The target was the ribosomal silencing factor RsfS from Gammaproteobacteria: MAISADTTLLELASTALDDGKAKDMVTLDVRALTTVTDHMLICSGTSQRHVKSLAENLVKTCKDAGYQPSGIEGLDEGEWVLVDLGGVVAHVMQPQARAFYQLEKLWSMGPSSMDDSQADDAEIQE

The starting antibody Fv, numbered sequentially along each chain, was: VH: QVQLQQSGPRLVRPSQTLSLTCAISGDSVSTELMAWSWIRQSPSRGLEWLGRTFYNKEWVNDYAVSVKSRITVNPDTSRNQFTLQLNSVTPEDTALYYCARGIVKTDEFDIWGQGTLVTVSS VL: QSALTQPASVSGSPGQSITISCTGTSSDSSASVYFSWYQQHPDKAPKVLLYEDSKRPSGVSSRFSGSKSGNTASLTISGLQAEDQADYHCSSFYFFIGLVFGGGTKLTVL

Here is the predicted structure of the unmutated complex.
Amino acid sequence: MAISADTTLLELASTALDDGKAKDMVTLDVRALTTVTDHMLICSGTSQRHVKSLAENLVKTCKDAGYQPSGIEGLDEGEWVLVDLGGVVAHVMQPQARAFYQLEKLWSMGPSSMDDSQADDAEIQE
Amino acid sequence: QVQLQQSGPRLVRPSQTLSLTCAISGDSVSTELMAWSWIRQSPSRGLEWLGRTFYNKEWVNDYAVSVKSRITVNPDTSRNQFTLQLNSVTPEDTALYYCARGIVKTDEFDIWGQGTLVTVSS
Amino acid sequence: QSALTQPASVSGSPGQSITISCTGTSSDSSASVYFSWYQQHPDKAPKVLLYEDSKRPSGVSSRFSGSKSGNTASLTISGLQAEDQADYHCSSFYFFIGLVFGGGTKLTVL
């Protein structure tokens, strides 16, 4: 994919995971909850091998586009792989690990925060 | 002038549940994006963050992975306090337990309770 | 063993500057973006000195400063005073663990 200078790291990482057929991908804006990163991508792989392949492809794609990963953890186990890209942290997980750790509940801003943003946009039109 | 006052038993038997309470004055447990944490300290392991609860449109819990299967941190808005429950304790859970207030985003703990030494022993 | 490594002890004379280091355990620990520092006198709860590597809360002396290079954070205490004799703990967040404290450094003022 030809990426313009304005293309965000989040779009690149999301595309790489989608190309690898990641399941149930969720993007979370975590800027109000932590200083560690701006966004989290959480997705599932269907097996240990698929999880490892998703993480490896993500790392390669981001490196090729000039985004050096700060770190990768859990790759050998292939149950929960964390890829730290700085402004984005990707969590590639087998479904059982994802259900156990419940990262989405922890890191969600909640539907009302998103709804409030859209409602504020509607009020501005007036 | 925010203060945290701890209470709870100092001796717990192995396999039982350790329960501690932290009463808050000068602030509300439901203050948006203010975290209420439990931290313990032992000579062998130093300071260990155990977990926190905070309010962000709903109550959220965030637990250290090492204790996630055994821990519950609950707010009590009517009494303006929060509690620690740690199940299935062993002697390795013997420690000085602190409650602490911090900012959710930065995890800086600016107010601490007085500490409660809990011994897990038969 | 903590994911954050601190020296067990450091010492200095009154008026000197000393530095305490805090290092993540591996290249993967470079995910530790921000460090905090706590001072703890005997039989007392820790007190926050620095957060986000170098920011001081209100009421903390400017003699305490912080920096970071790679995965190593440093706490520097200038103009060392007898009251600075205490334990010092760093902390940082790790996704696979949660919030982590270093093992602590005992500072002795000679």
């Amino acid at each position: 994919m030809a990426i313009s200078a304005d293309t965000t790291l989040l779009e690149l990482a999301s595309t790489a995971l989608d190309d690898g057929k990641a399941k149930d991908m969720v993007t979370l804006d975590v800027r109000a909850l932590t200083t560690v990163t701006d966004h989290m991508l959480i997705c599932s792989g269907t097996s240990q091998r698929h999880v490892k392949s998703l993480a490896e492809n993500l790392v390669k794609t981001c490196k090729d586009a000039g985004y050096q990963p700060s770190g990768i953890e859990g790759l050998d186990e292939g149950e929960w792989v964390l890829v730290d890209l700085g402004g984005v942290v990707a969590h590639v997980m087998q479904p059982q690990a994802r259900a156990f750790y419940q990262l989405e509940k922890l890191w969600s801003m909640g539907p009302s925060s998103m709804d409030d943003s859209q409602a504020d946009d509607a009020e501005i039109q007036e | 002038q925010v203060q945290l006052q701890q209470s709870g038993p100092r001796l717990v038997r192995p396999s039982q549940t350790l329960s501690l309470t932290c009463a808050i004055s000068g602030d509300s447990v439901s203050t948006e994006l203010m975290a209420w944490s439990w931290i313990r300290q032992s000579p062998s392991r130093g300071l260990e963050w155990l977990g926190r609860t905070f309010y962000n449109k709903e109550w959220v819990n965030d637990y250290a992975v090492s204790v996630k299967s055994r821990i519950t941190v609950n707010p009590d808005t009517s009494r303006n306090q929060f509690t620690l429950q740690l199940n299935s304790v062993t002697p390795e859970d013997t420690a000085l337990y602190y409650c602490a207030r911090g900012i959710v985003k930065t995890d800086e703990f600016d107010i601490w309770g007085q500490g409660t030494l809990v011994t897990v022993s038969s | 063993q903590s994911a954050l490594t601190q020296p067990a002890s450091v010492s200095g004379s009154p008026g000197q500057s000393i530095t305490i280091s805090c290092t993540g355990t591996s290249s993967d620990s470079s995910a530790s973006v921000y460090f905090s520092w706590y001072q703890q006198h005997p039989d007392k709860a820790p007190k926050v000195l620095l957060y986000e590597d170098s920011k001081r809360p209100s009421g903390v002396s400017s003699r305490f400063s912080g920096s970071k290079s790679g995965n190593t954070a440093s706490l520097t205490i200038s103009g060392l005073q007898a009251e600075d004799q205490a334990d010092y703990h760093c902390s940082s967040f790790y996704f696979f663990i949660g919030l982590v404290f270093g093992g602590g450094t005992k500072l002795t003022v000679l």

All structures and binding outcomes described here were computed, not measured.

Step 1 combined K to L at heavy-chain position 105, in CDR-H3, with S to G at light-chain position 29, in CDR-L1, and the variant was predicted to bind far more weakly than the starting design. Heavy-chain K105 had formed a hydrogen bond to the backbone of target R31 and rested against L33, T34 and T35 in the same loop, whereas light-chain S29 had only grazed target E73. The variant could not be placed reliably on the target, so its contacts were unknown. A leucine side chain cannot donate a hydrogen bond, making the lost lysine a plausible cause, although glycine may also have loosened CDR-L1. The starting design remained the parent.

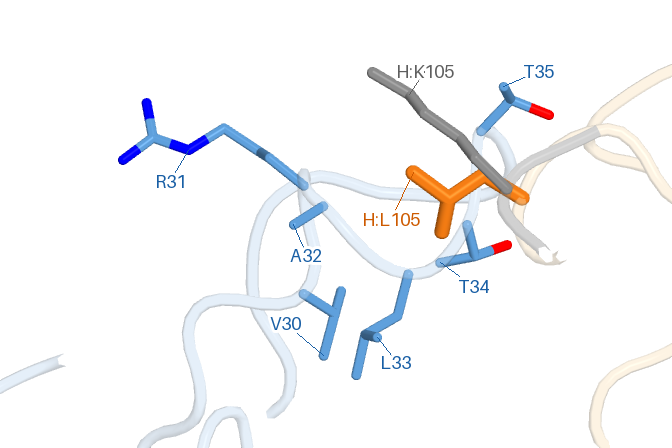
K (gray) to L (orange) at heavy-chain position 105, with the variant laid onto the parent's pose beside target residues V30 to T35 (blue). The close-ups each come from a single predicted structure, whose polar contacts are dashed; the text counts only contacts that most of the models share.

In step 2, two CDR-L1 substitutions, D to K at light-chain position 28 and V to G at light-chain position 33, gave tighter predicted binding. Light-chain D28 had placed a negative charge near the likewise negative target E73. The lysine made only marginal contact with E73, suggesting that any benefit came from relieved repulsion rather than a salt bridge. Light-chain V33 had lain against target V36, a contact that glycine mostly gave up. The charge reversal was the easier explanation, but the two effects were not separated. Both substitutions were carried forward.

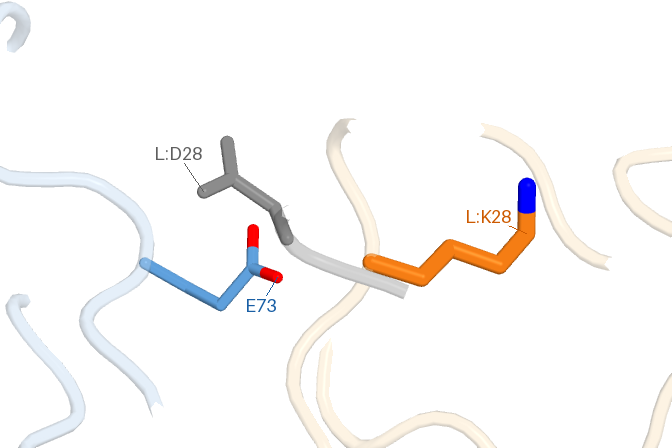
D to K at light-chain position 28 near target E73, with the old binder laid onto the new pose.

Step 3 changed E to W at heavy-chain position 58, in CDR-H2, and the design was predicted to bind more tightly. The glutamate had scarcely reached target K105, while the tryptophan lay against target G110 and P111. Glycine leaves the backbone exposed and proline presents a nonpolar ring, so this stretch of loop probably suited a broad aromatic face. Heavy-chain K57 also came into contact with target P111, and heavy-chain K105 gained a hydrogen bond between its backbone and that of target T35. This variant became the parent.

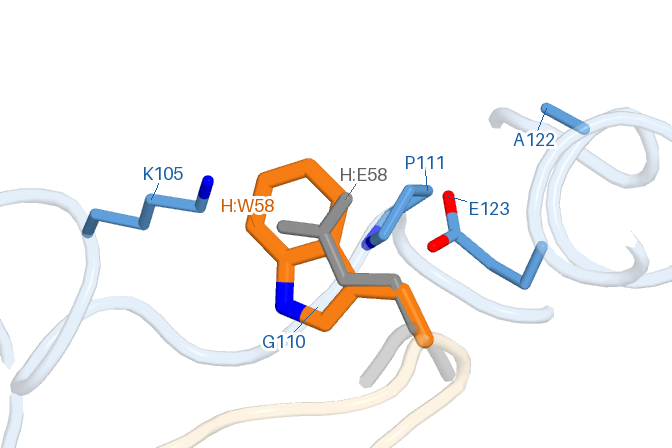
E to W at heavy-chain position 58, shown with target residues including K105, G110 and P111.

With V to M at heavy-chain position 60 in step 4, predicted binding became much weaker. In the parent, this CDR-H2 valine sat against target L106. Methionine kept that contact and extended to target K105, but heavy-chain K57 lost its contact with target P111. The longer, more flexible side chain may have fitted poorly where the compact valine had sufficed, disturbing the neighboring part of the interface. The parent was kept.

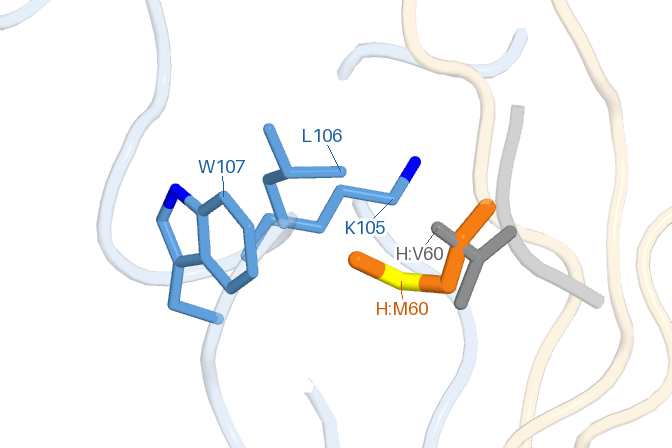
V to M at heavy-chain position 60, beside target K105, L106 and W107.

Step 5 substituted L to I at heavy-chain position 33, in CDR-H1, and the variant was expected to bind more weakly. The leucine had brushed target A32 and L33, and the isoleucine made no consistent contact. Elsewhere, heavy-chain K57 separated from target G110 and P111, and the backbone hydrogen bond between heavy-chain K105 and target T35 disappeared. Isoleucine branches closer to the backbone than leucine and may have altered how the heavy-chain loops were supported. Leucine was retained.

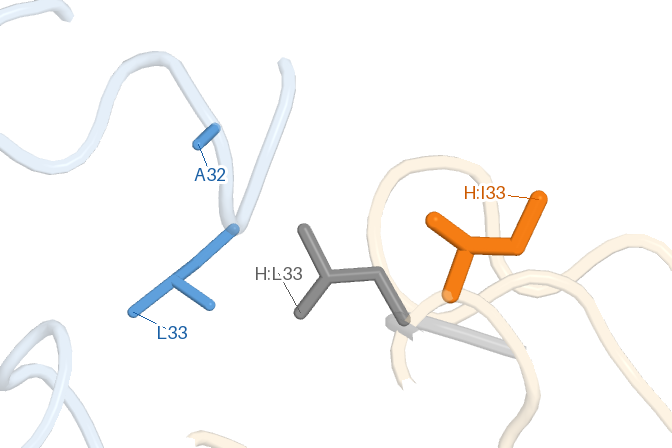
L to I at heavy-chain position 33, near target A32 and L33.

The substitution in step 6, Y to D at light-chain position 34, strengthened predicted binding. The CDR-L1 tyrosine had leaned on target T35, and the aspartate formed a hydrogen bond with that residue instead. Threonine offers both a hydroxyl and a backbone amide as donors, so a short acceptor was plausibly a better partner than a bulky ring. The gain came despite the loss of the backbone hydrogen bond between heavy-chain K105 and target T35, indicating that this bond was dispensable here. Light-chain D34 was adopted into the parent.

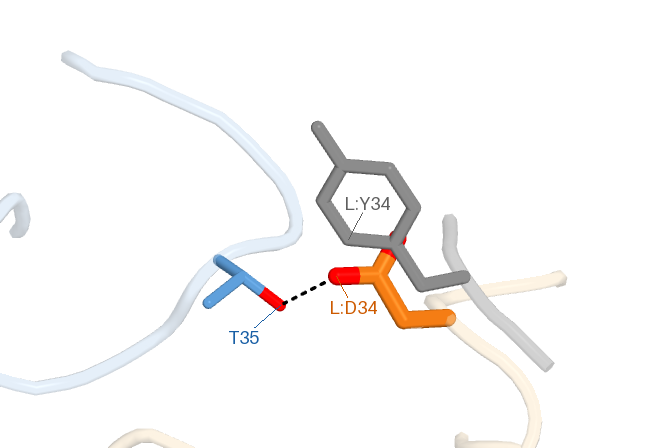
Y to D at light-chain position 34, next to target T35.

Step 7 introduced F to Y at light-chain position 96, in CDR-L3, giving a design predicted to bind more weakly. The phenylalanine had nestled among target E73, G74, W80 and L82. Tyrosine lost G74, kept the others and added a hydrogen bond to the W80 backbone. The adjacent light-chain F95 gained contact with target T34 and T37 but lost H91. The new hydrogen bond apparently did not repay the cost of fitting a hydroxyl into this partly hydrophobic site, and the substitution was dropped.

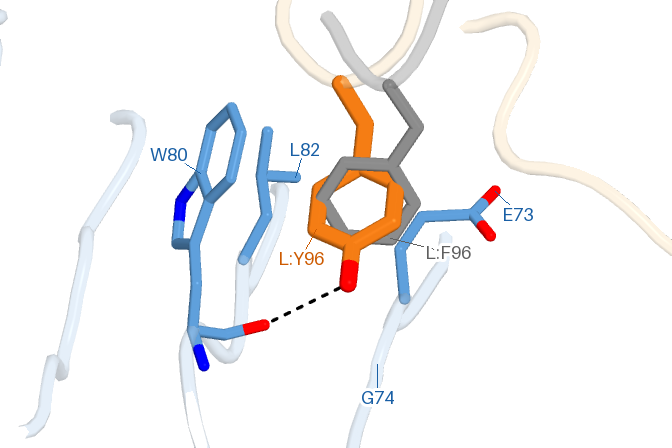
F to Y at light-chain position 96, among target E73, G74, W80 and L82.

Step 8 paired S to N at light-chain position 26 with F to Y at light-chain position 96, and modelled binding was weaker than the parent's. Neither serine nor asparagine at this CDR-L1 position held a stable contact with the target. Light-chain Y96 and F95 rearranged their contacts just as in step 7, including the hydrogen bond from the tyrosine to target W80. The tyrosine was therefore the likely cause, and the asparagine did not rescue it. Neither substitution was kept.

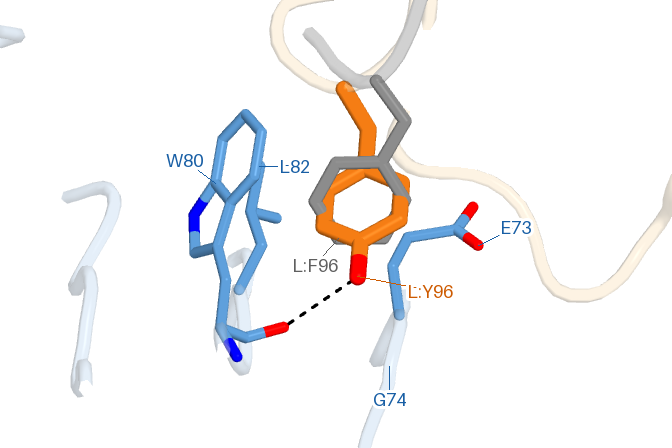
F to Y at light-chain position 96 in the double variant, with target E73, G74, W80 and L82.

In step 9, S to R at light-chain position 30 left predicted binding essentially unchanged. The CDR-L1 serine had made slight contact with target D84, and the longer, positively charged arginine formed a salt bridge with it. Light-chain F95, however, lost its contact with target W107. The two changes may have offset each other, or the salt bridge may have been worth little once the charges had shed their surrounding water. The parent stayed as it was.

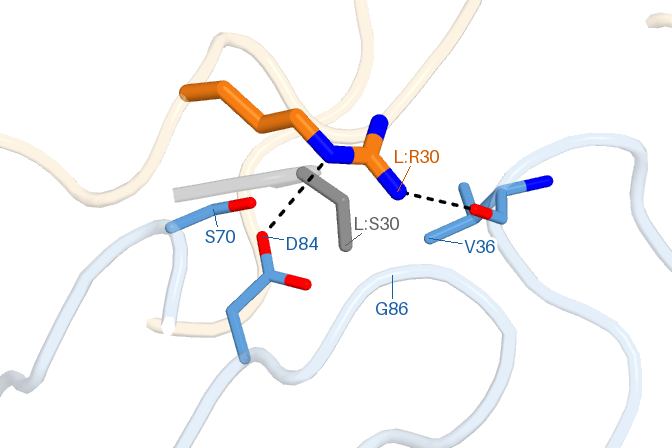
S to R at light-chain position 30 with target V36, S70, D84 and G86, the old binder being laid onto the new pose.

Step 10 brought together K to L at heavy-chain position 57 and K to T at light-chain position 28, and the design was predicted to bind much more weakly. Heavy-chain K57, in CDR-H2, had spanned target G110 and P111, while the shorter leucine reached only G110. Light-chain T28 stayed at the fringe of target E73, as the lysine had, but offered no complementary charge. Light-chain F95 also lost contact with target H91. Reduced packing and the removal of positive charge could both have contributed, and neither substitution could be singled out. Both lysines were retained.

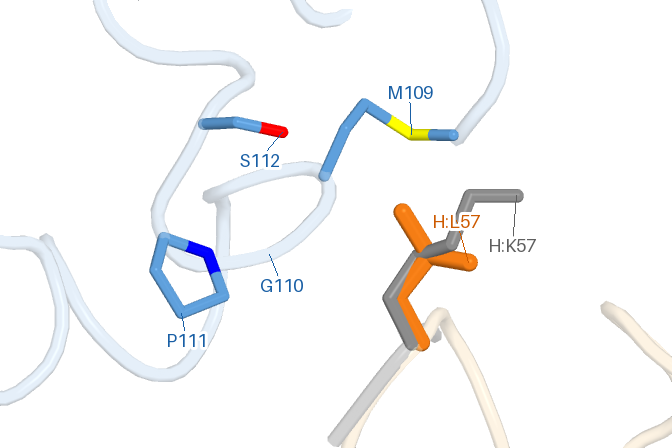
K to L at heavy-chain position 57, alongside target M109, G110, P111 and S112.

After S to P at light-chain position 27 in step 11, the design was predicted to bind about as tightly as the parent. Neither residue engaged the target consistently. CDR-L1 seemed to tolerate proline's restricted backbone here without benefiting from it, and the serine stayed.

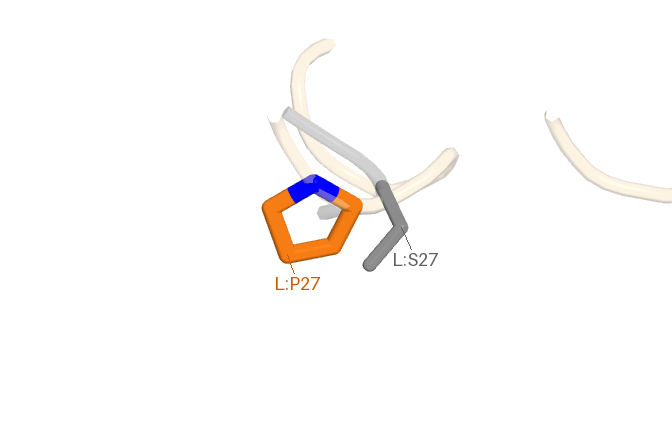
S to P at light-chain position 27, with no target residue close enough to be drawn.

Step 12 changed F to Y at light-chain position 93, in CDR-L3, and computed binding tightened. Both rings rested against target W107, and the new hydroxyl had no evident hydrogen-bond partner on the target. The differences lay nearby: light-chain D34 exchanged its earlier hydrogen bond to target T35 for one involving the backbone and settled against that residue, while light-chain F95 gained contact with target T34. The benefit was thus probably indirect, arising from a small adjustment of the light-chain loops. This variant became the parent.

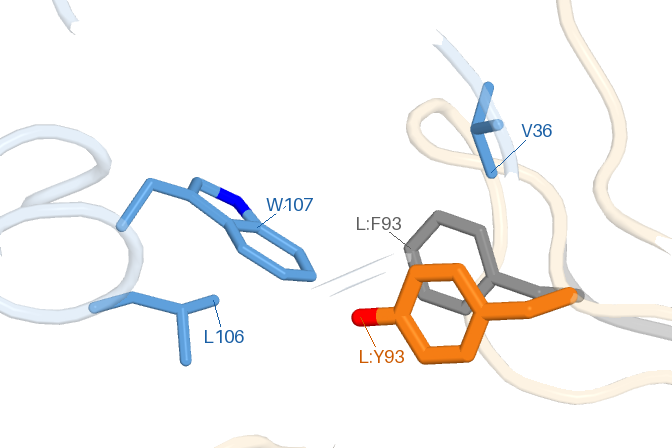
F to Y at light-chain position 93, with target V36, L106 and W107.

Step 13 applied S to R at light-chain position 30 to this parent, and the variant was predicted to bind more weakly. Here the serine had been seated against target E73. Arginine gave up that contact, lay along target S70 and G71 and formed a hydrogen bond to the S70 backbone, without the salt bridge seen in step 9. Arginine thus found different partners in the two backgrounds and helped in neither, possibly because immobilizing its long side chain was costly and, in this parent, the serine already had a useful contact. The substitution was discarded.

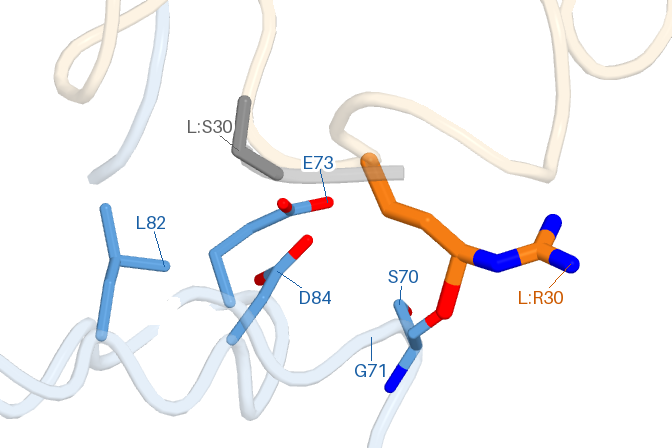
S to R at light-chain position 30, with target S70, G71, E73, L82 and D84.

In step 14, V to S at heavy-chain position 104 and G to V at light-chain position 33 together weakened predicted binding. Heavy-chain V104, in CDR-H3, had made a hydrophobic contact with target L33 that the small, polar serine hardly maintained. The restored light-chain V33 only skimmed target V36. Light-chain D34 reverted to its earlier hydrogen bond and no longer lay against target T35, light-chain S30 left target E73, and light-chain F96 regained target G74. Either the lost hydrophobic contact or a displaced CDR-L1 could have explained the result. The parent was unchanged.

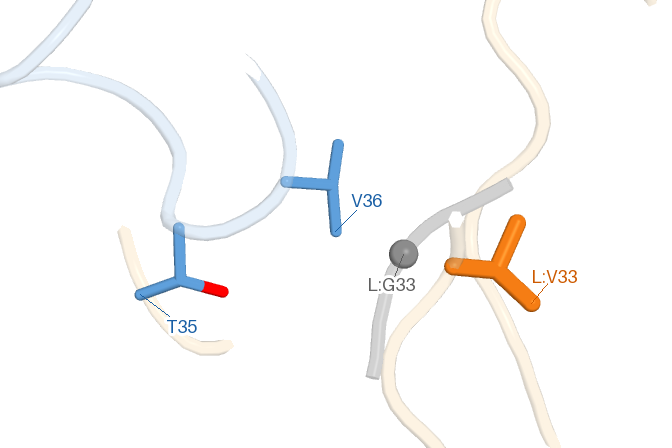
G to V at light-chain position 33, near target T35 and V36.

The best design overall was that of step 12, which had a confidently modelled interface and was predicted to bind far more tightly than the starting Fv. It carried E to W at heavy-chain position 58 and, in the light chain, D to K at position 28, V to G at position 33, Y to D at position 34 and F to Y at position 93.

Its sequence was: VH: QVQLQQSGPRLVRPSQTLSLTCAISGDSVSTELMAWSWIRQSPSRGLEWLGRTFYNKWWVNDYAVSVKSRITVNPDTSRNQFTLQLNSVTPEDTALYYCARGIVKTDEFDIWGQGTLVTVSS VL: QSALTQPASVSGSPGQSITISCTGTSSKSSASGDFSWYQQHPDKAPKVLLYEDSKRPSGVSSRFSGSKSGNTASLTISGLQAEDQADYHCSSYYFFIGLVFGGGTKLTVL

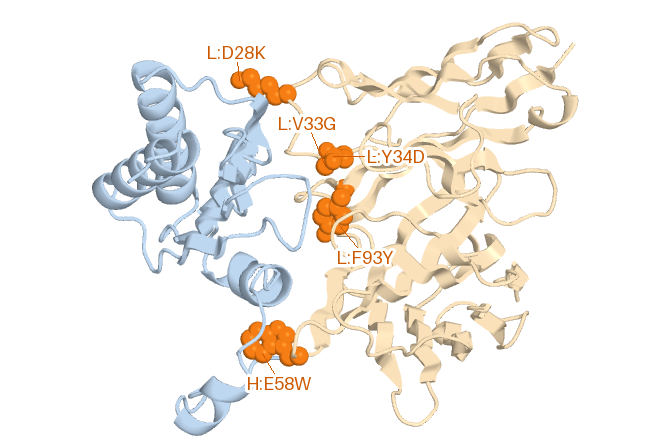
The whole final complex, with the target in pale blue, the binder in pale orange and side chains that differ from the start as orange spheres.

Taken together, the predictions favored aromatic side chains on the nonpolar surfaces of RsfS. Light-chain F95, although never substituted, covered a broad patch including target V36, M40, L82, V89, H91 and W107. Beside it, phenylalanine was preferred at light-chain position 96, against target W80 and L82, and tyrosine at light-chain position 93, against target W107. In the heavy chain, the models favored W58 on target G110 and P111 and the compact V60 on target L106, while the untested framework residues D62, V65 and K68 extended the interface across target L106, Y101 and F100. The target loop from R31 to T35 was best served by a short hydrogen-bonding aspartate at light-chain position 34, with heavy-chain L33 left intact. Paired substitutions gave less direct support for a hydrophobic residue at heavy-chain position 104, lysines at heavy-chain positions 57 and 105, glycine at light-chain position 33, and a positive rather than negative charge at light-chain position 28, near target E73. The predictions argued against methionine at heavy-chain position 60, tyrosine at light-chain position 96 and arginine at light-chain position 30, each of which made a new contact without improving predicted binding.